A protein surface that mixes greasy side chains with amides and lysines poses a double problem: a binder must cover the nonpolar parts without stranding polar groups that water would otherwise satisfy. Here that surface belongs to a thioredoxin domain-containing protein, and the binder is a nanobody. Every structure and outcome described is a model's prediction, and none comes from an experiment.

The target sequence is: MKNLSIALLLVLFAFTAKSQSADERGYIVKVGDQAPDNFELVLANGQKTSLKQLRGKVVILQFTASWCSVCRTEMPHLESDVWKAYQNKNVVLIGVDRDEPLAKVQKFHEDMKITYPLALDPGADIFGLFADKKSGVTRNVVIDQNGKIAYLTRLYDTNEFNQMLKAIDGLVKNPVAASE

The starting nanobody is: EVQLVESGGGLVQAGGSLRLFCAASGFTFGDSAMAWLRQAPGKRREWVAYIIQGSIANYADSVRDRFTISRDNAKNTVSLQMNSLKPEDTAIYFCAAEEKPNFGKKLRIEDLDHWGQGTQVTVSS

A model of the two together, with the target as the first chain:
């Protein structure tokens, strides 16, 4: 009798775990996770970096592509309200351009008149660490000073964008200590 | 008026270390790309390292493991820590800046707006 009850509970937990592996927004990561970081950020300007090298800073990864109209609407606000607003505050914004060749990414950067860097993502391999590859771009992932995900956005909703700005500001004003 | 003033150059034995400093004034330092370049006798000026806002750095392949560029935006300084120096590192080292860099394309030497006078680094064998 007790063994049958335990088996039923395990089955229920398995179902709930499957339903939460990719959320309704297509994310496979969640706030509080250590961000996937086993990859290099190859920037369209010839620079290379990584999330590991950026520890101690607040990092925002913008998942984008040149064909994304919602991204094009959002990017001027990322330029002004994140990149420029937090210069010299240990905040780094990098756009991760889904599966586009270098020349197209450089053209996209030029057309958008932004000054923050874009990174190459051949095969959407970086994107696929954060969200289901069947899902769309237009995402921001806010990563704290210790590499932990602090906030996630989907599409460009001004209330959610403003909440992201508040999350960034809170991390800048009260930096996460290395030791708990 | 814009000024970039290098210091810290000198004579050092192979395997040794030097730290170069560049003090900047006359422009908005926090928006800029800051760079170190070098020129050996009879050679063209070449990139050593550069650093953009957010402290994202890039290095020439020949120095990547041995040199570290850093910036202090509160003091308007950029520095170059040079370790494991080799005779081929002998050159005049220049601090340079691009006030309004475009990070969508490769930085070019001809796009640098301001230059220091240079500081000599000599590495003896």
């Amino acid at each position: 009798m007790k063994n049958l009850s335990i088996a039923l509970l395990l089955v229920l937990f398995a179902f709930t775990a499957k339903s939460q592996s990719a959320d309704e927004r297509g994310y496979i990561v969640k706030v509080g996770d250590q961000a996937p970081d086993n990859f290099e950020l190859v920037l369209a300007n010839g620079q290379k970096t990584s999330l590991k090298q950026l520890r101690g800073k607040v990092v925002i990864l913008q998942f984008t592509a040149s064909w994304c109209s919602v991204c094009r609407t959002e990017m001027p606000h990322l330029e002004s309200d994140v990149w420029k607003a937090y210069q010299n505050k240990n905040v780094v914004l990098i756009g991760v351009d889904r599966d586009e060749p270098l020349a197209k990414v450089q053209k996209f950067h030029e057309d958008m008149k932004i000054t923050y860097p874009l990174a190459l993502d051949p095969g959407a391999d970086i994107f696929g660490l954060f969200a289901d590859k069947k899902s769309g771009v237009t995402r921001n992932v806010v990563i704290d000073q210790n590499g932990k995900i602090a906030y996630l956005t989907r599409l460009y909703d001004t209330n959610e964008f403003n909440q992201m700005l508040k999350a960034i500001d809170g991390l800048v004003k009260n930096p996460v200590a290395a030791s708990e | 008026e814009v000024q970039l003033v290098e210091s810290g150059g000198g004579l050092v034995q192979a395997g040794g270390s030097l730290r170069l400093f560049c003090a900047a004034s006359g422009f908005t330092f926090g928006d800029s790309a800051m760079a170190w370049l070098r020129q050996a006798p009879g050679k063209r000026r070449e990139w050593v390292a550069y650093i953009i806002q957010g402290s994202i750095a890039n290095y020439a392949d020949s120095v990547r493991d041995r040199f570290t560029i850093s910036r202090d935006n509160a003091k308007n300084t950029v520095s170059l820590q040079m370790n494991s120096l080799k005779p081929e590192d002998t050159a005049i080292y220049f601090c340079a800046a691009e006030e309004k860099p475009n990070f969508g394309k490769k930085l070019r030497i001809e796009d640098l707006d301001h230059w220091g006078q240079g500081t000599q680094v000599t590495v003896s064998s």

Numbering is sequential along each chain, not by an antibody scheme. Each variant is made from the best nanobody so far, called the template, and compared with it.

What does Ile52Thr do in the binder's CDR2 loop, where isoleucine only grazes the target's Gln47? The modelled interaction gets weaker, and the variant cannot be placed reliably on the target. So faint a contact hardly explains this, though isoleucine may support the loop's shape.

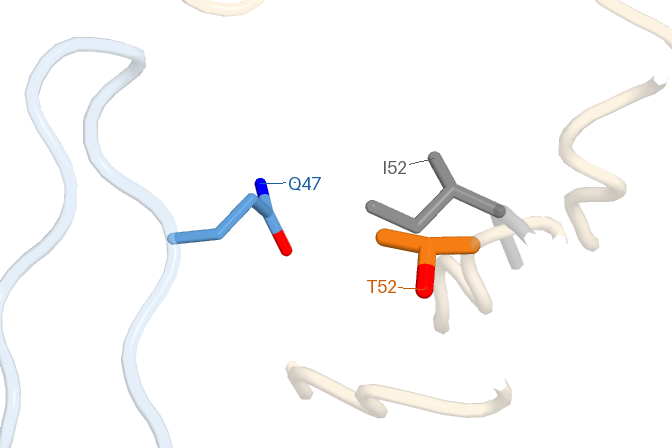
Ile52Thr beside the target's Gln47, with the old side chain gray, the new one orange and target residues blue. Dashes in these pictures mark polar contacts in a single prediction; the text follows the consensus of the predictions, so the two can differ.

How about Asn58Leu + Gly104Gln? Asn58 in CDR2 hydrogen-bonds to the backbone of the target's Gly46 and rests against Gln47, while the backbone of Gly104 in CDR3 bonds to the target's His109. The pair is predicted to be harmful. No trustworthy pose emerges, and added bulk at either position could be responsible.

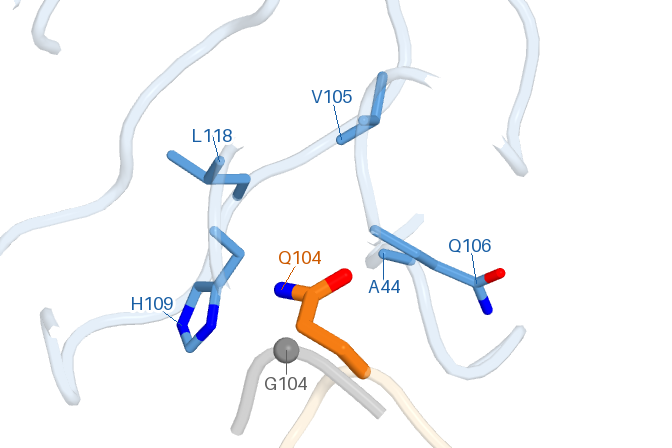
Gly104Gln among target residues Ala44, Val105, Gln106, His109 and Leu118.

What if Asn58Ser alone shortens that neighbor of the target's Gly46 and Gln47? The modelled interaction gets much stronger, and this variant becomes the template. Serine gives up the Gly46 bond but stays against Gln47, and the binder's Phe103 and Leu107 gain backbone-to-backbone hydrogen bonds with the target's Asn45. A smaller side chain may let the loops settle more comfortably.

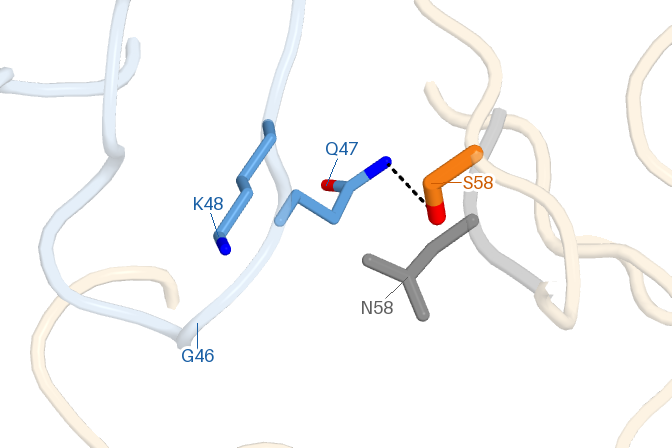
Asn58Ser with target residues Gly46, Gln47 and Lys48.

How does Ser55Gly + Glu98Ile + Phe103Leu fare? Ser55 in CDR2 brushes the target's Lys57. In CDR3, Glu98 has no lasting partner, while Phe103 lies against the target's Thr115 and Pro117 and bonds to Asn45. The combination is predicted to be helpful, and all three replacements enter the template.

Leu103 keeps only Pro117, and contacts at 55 and 98 are unchanged. The binder's Ile52 now presses on the target's Gln47, and its Ile56 on the target's Leu43. Leu107 loses its bond, Ser58 trades packing on Gln47 for a hydrogen bond, and the binder's Asp31 loses a bond to the target's Gln87 but has a salt bridge with Lys84. Closer CDR2 packing may explain the gain, though this variant cannot assign the credit.

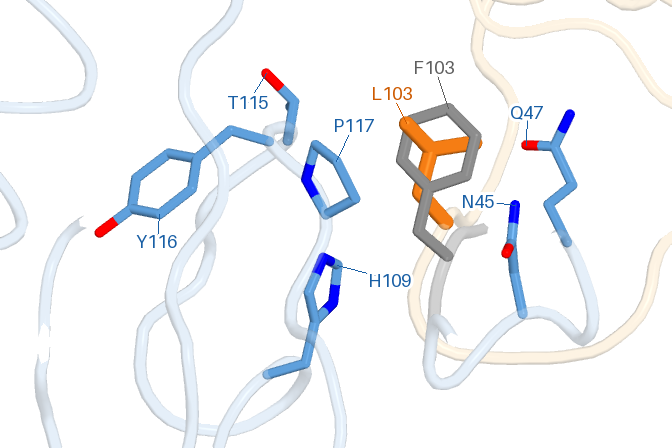
Phe103Leu with target residues including Asn45, His109, Thr115 and Pro117.

What follows from Gln53Leu + Lys100Ser + Leu103Phe? Gln53 in CDR2 bonds to the backbone of the target's Trp83 and leans on Trp83 and Gln87; Lys100 in CDR3 has no regular contact; Leu103 covers the target's Pro117. The modelled interaction gets far weaker. Both Leu53 and Phe103 reach the target's Trp83 and Pro117, and the new ring also meets its Tyr116. However, the Lys84 salt bridge disappears, as do the bonds from Ile56 and Ser58 to Gln47. The greasy contacts seem to come at the expense of polar ones.

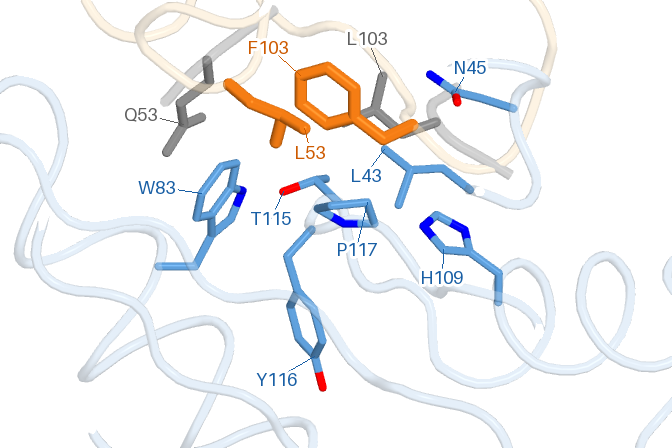
Leu103Phe and Gln53Leu with target residues including Trp83, Tyr116 and Pro117.

And Ala57Ile + Leu103Phe, where the CDR2 alanine skims the target's Gln47 and Lys48 and the leucine sits on its Pro117? This is predicted to be very harmful. Phe103 keeps Pro117, and Ile57 merely skims Lys48. The binder's Asp31 and Ser58 recover earlier contacts, but Ile52 loses the target's Gln47, and Ile56 loses Leu43 and its Gln47 bond, suggesting that CDR2 is displaced.

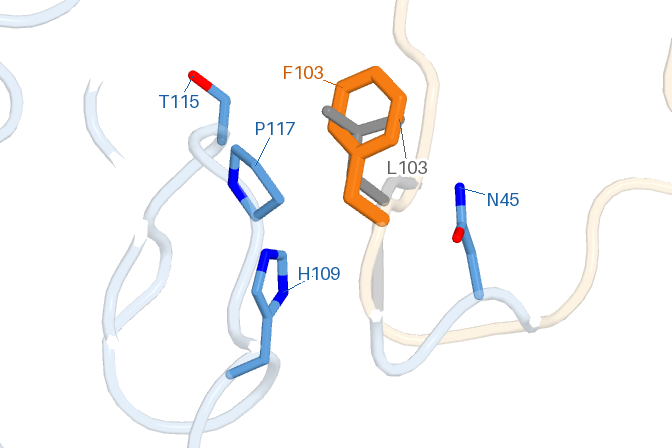
Leu103Phe near target residues Asn45, His109, Thr115 and Pro117.

What does Ile56Phe do to a residue that nestles against the target's Leu43, Gln47 and Thr49 and bonds to Gln47 through its backbone? It leaves the modelled interaction much weaker, with no dependable pose. A rigid ring probably fits poorly against these strand residues.

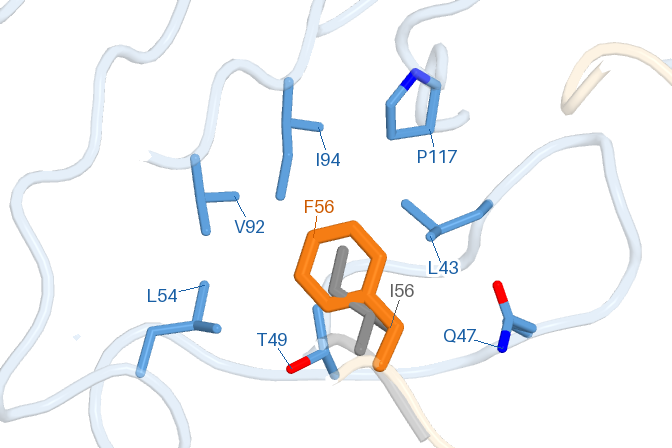
Ile56Phe with target residues including Leu43, Gln47, Thr49 and Val92.

What about Leu103Phe by itself, at the contact with the target's Pro117? The replacement is predicted to be harmful. Phenylalanine leaves Pro117 and makes only glancing contact with the target's Asn45, His109 and Thr115. This isolates a preference for leucine in this template, perhaps because a smaller side chain sits more easily on the proline ring.

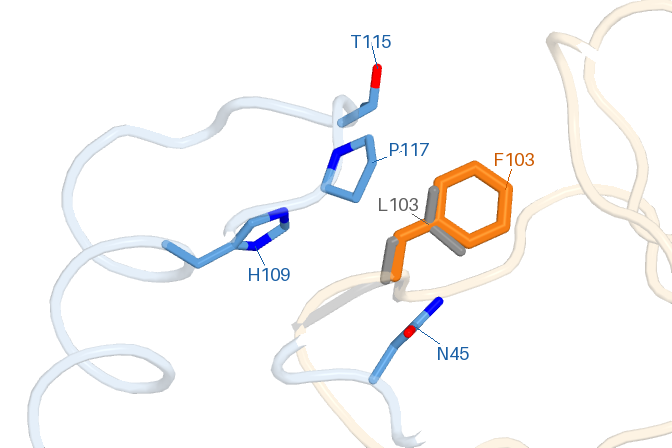
Leu103Phe and the target's Asn45, His109, Thr115 and Pro117.

How does Gly104Gln fare alone, now that the glycine backbone bonds to the target's Gln106? The modelled interaction gets far weaker. Yet the bond survives, glutamine lies against the target's Gln106, His109 and Glu110, and the binder's Lys106 gains a backbone bond with the target's Asn45. These contacts do not explain the loss; the loop may need glycine's freedom to bend.

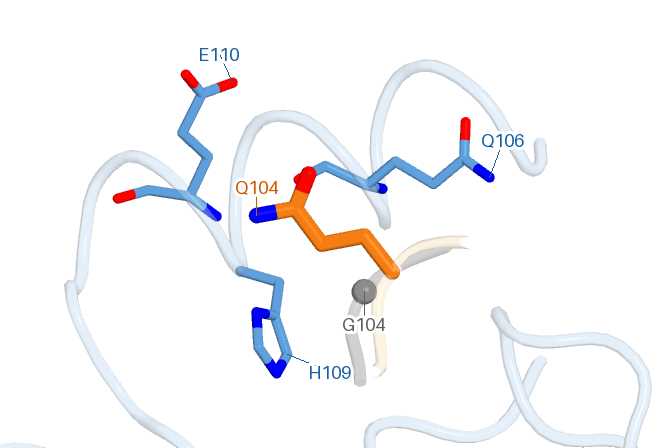
Gly104Gln beside target residues Gln106, His109 and Glu110.

What happens with Gln53Phe, where glutamine touches the target's Trp83 and Gln87 and bonds to the Trp83 backbone? The change is predicted to be harmful. The ring keeps both neighbors but cannot make the bond. The binder's Asp31 regains Gln87, while its Ile52 comes off the target's Gln47, so the extra bulk may nudge CDR2 aside.

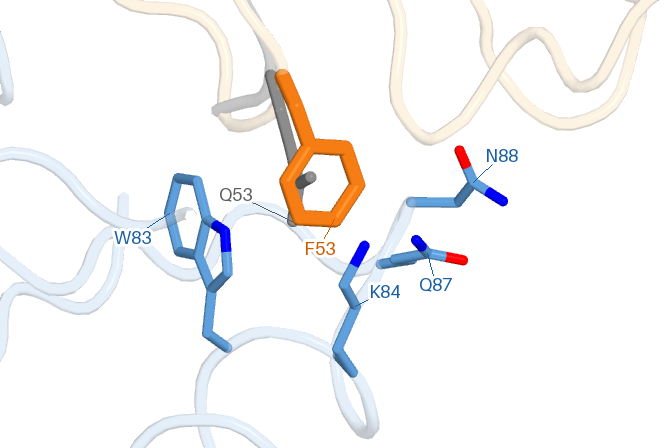
Gln53Phe with target residues Trp83, Lys84, Gln87 and Asn88.

And Gln53Pro + Arg108Lys, replacing that same partner of the target's Trp83 along with a CDR3 arginine that has no persistent target contact? The modelled interaction gets stronger, and both replacements join the template. Pro53 rests on Trp83, Lys108 remains unengaged, and the backbone of Gly30 in CDR1 gains a bond to the target's Gln87. Glutamine's hydrogen bond therefore looks dispensable. Compact proline may suit the tryptophan ring and steady the loop, although neither replacement is tested alone.

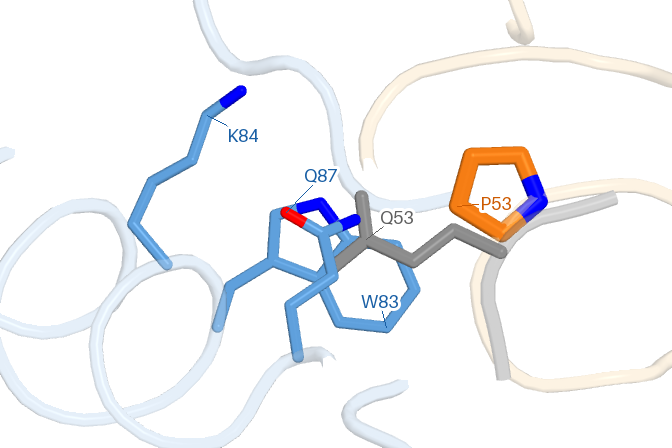
Gln53Pro beside the target's Trp83, Lys84 and Gln87.

What comes of Ile56Thr + Asn102Gln + Leu103Trp? Ile56 contacts the target's Leu43, Gln47 and Thr49, Asn102 in CDR3 just reaches its His109, and Leu103 covers its Pro117. Together these replacements are predicted to be very harmful, and no convincing complex forms. Lost nonpolar surface at 56 or crowding at 103 is plausible, but the effects cannot be separated.

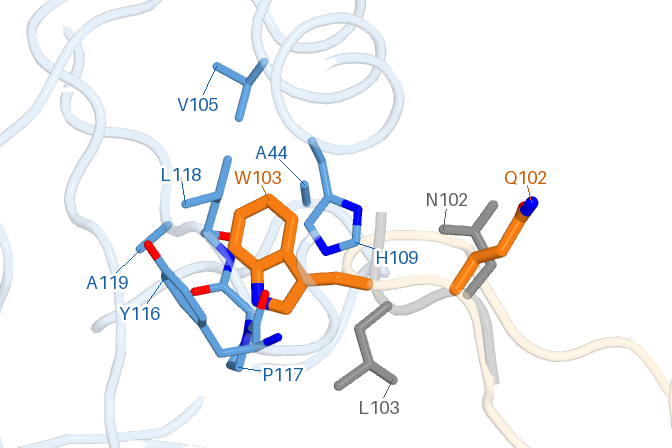
Leu103Trp and Asn102Gln laid onto the template's pose, with target residues including His109, Tyr116 and Pro117.

How about Ile52Leu + Ile56Glu, when both isoleucines touch the target's Gln47 and the second also meets Leu43 and Thr49? The modelled interaction gets much weaker, and the nanobody's placement becomes uncertain. Burying a charge beside Leu43 is a likely cost, though altered branching at 52 may contribute.

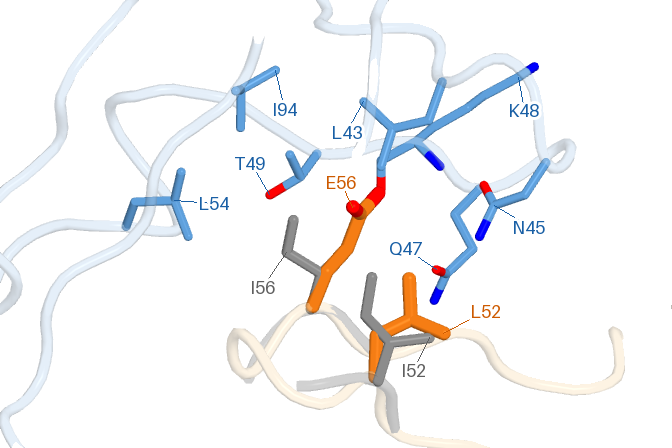
Ile56Glu and Ile52Leu laid onto the template's pose, with target residues including Leu43, Gln47 and Thr49.

What does Tyr50Val + Gly54Ile do in CDR2? The tyrosine lies against the target's Gln47, and the glycine lightly touches its Lys57, Trp83, Val91 and Val92. The pair is predicted to be very harmful. Ile54 gains packing with Trp83 and Val92, but Val50 scarcely reaches Gln47, the binder's Pro53 loses Trp83, and its Gly30 loses the Gln87 bond. The new isoleucine may gain its contacts by displacing its neighbor.

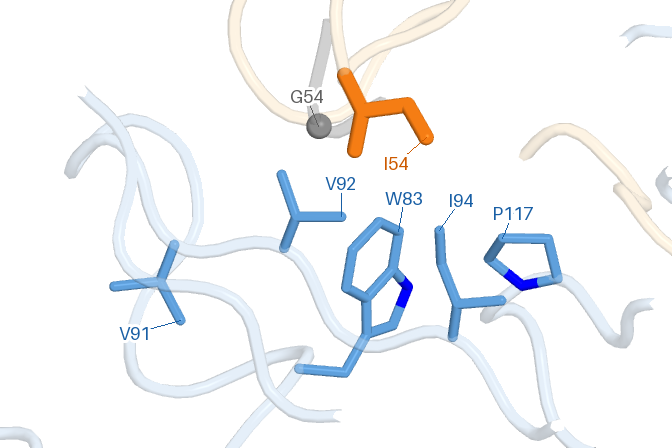
Gly54Ile among target residues Trp83, Val91, Val92, Ile94 and Pro117.

What about Ile56Glu + Ser58Leu + Gly104Thr? Ile56 covers the target's Leu43, Gln47 and Thr49, both it and Ser58 bond to Gln47, and Gly104 bonds to the target's Gln106. The modelled interaction gets far weaker, with no reliable pose to inspect. Charge at 56, loss of the small hydroxyl side chain at 58 and stiffening at 104 could each contribute.

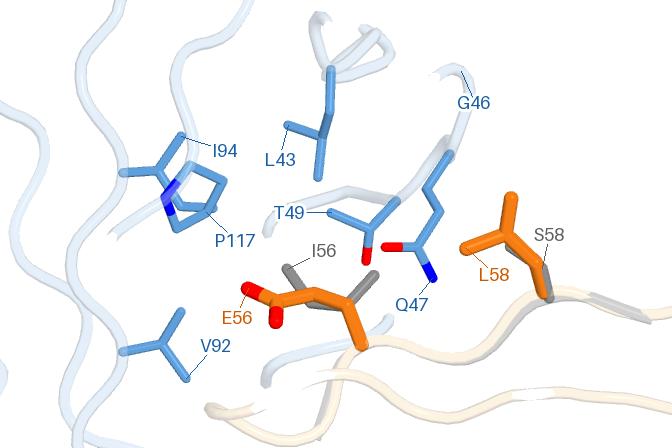
Ile56Glu and Ser58Leu laid onto the template's pose, with target residues including Leu43, Gly46, Gln47 and Thr49.

The best design overall carries Gln53Pro + Ser55Gly + Asn58Ser + Glu98Ile + Phe103Leu + Arg108Lys. Its interface is confidently predicted, and its modelled interaction is far stronger than that of the starting nanobody.

Its sequence is: EVQLVESGGGLVQAGGSLRLFCAASGFTFGDSAMAWLRQAPGKRREWVAYIIPGGIASYADSVRDRFTISRDNAKNTVSLQMNSLKPEDTAIYFCAAIEKPNLGKKLKIEDLDHWGQGTQVTVSS

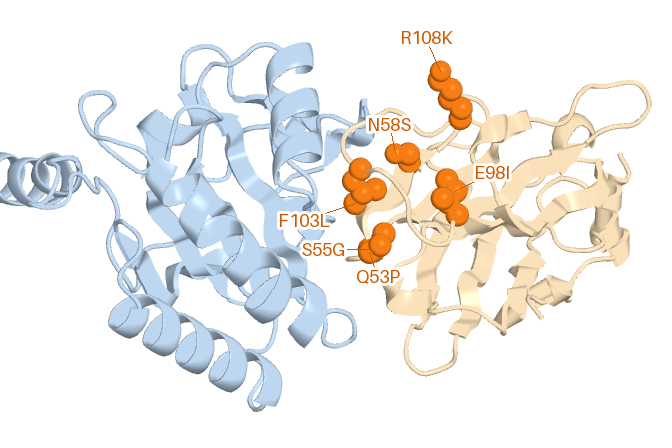
The whole final complex, with the target pale blue, the binder pale orange and side chains that differ from the start as orange spheres.

The predictions favor a binder whose CDR2 fits closely around the target's Gln47, using tyrosine at 50, isoleucine at 52, a small polar serine at 58, and isoleucine at 56, which also covers the target's Leu43 and Thr49. They favor modest nonpolar side chains against the target's rings: proline at 53 on Trp83, and leucine at 103 on Pro117. Polar contacts complete the interface, with the binder's Gly30, Asp31, framework Asn73 and Gly104 meeting the target's Gln87, Lys84, Asn88 and Gln106, respectively.

The predictions disfavor phenylalanine at binder positions 53, 56 and 103, threonine at 52, and glutamine in place of Gly104. Charge at 56 and bulk at 54, 57 or 58 also look unfavorable, though only combined replacements support that. On this surface, an added contact is not expected to help if it unseats CDR2.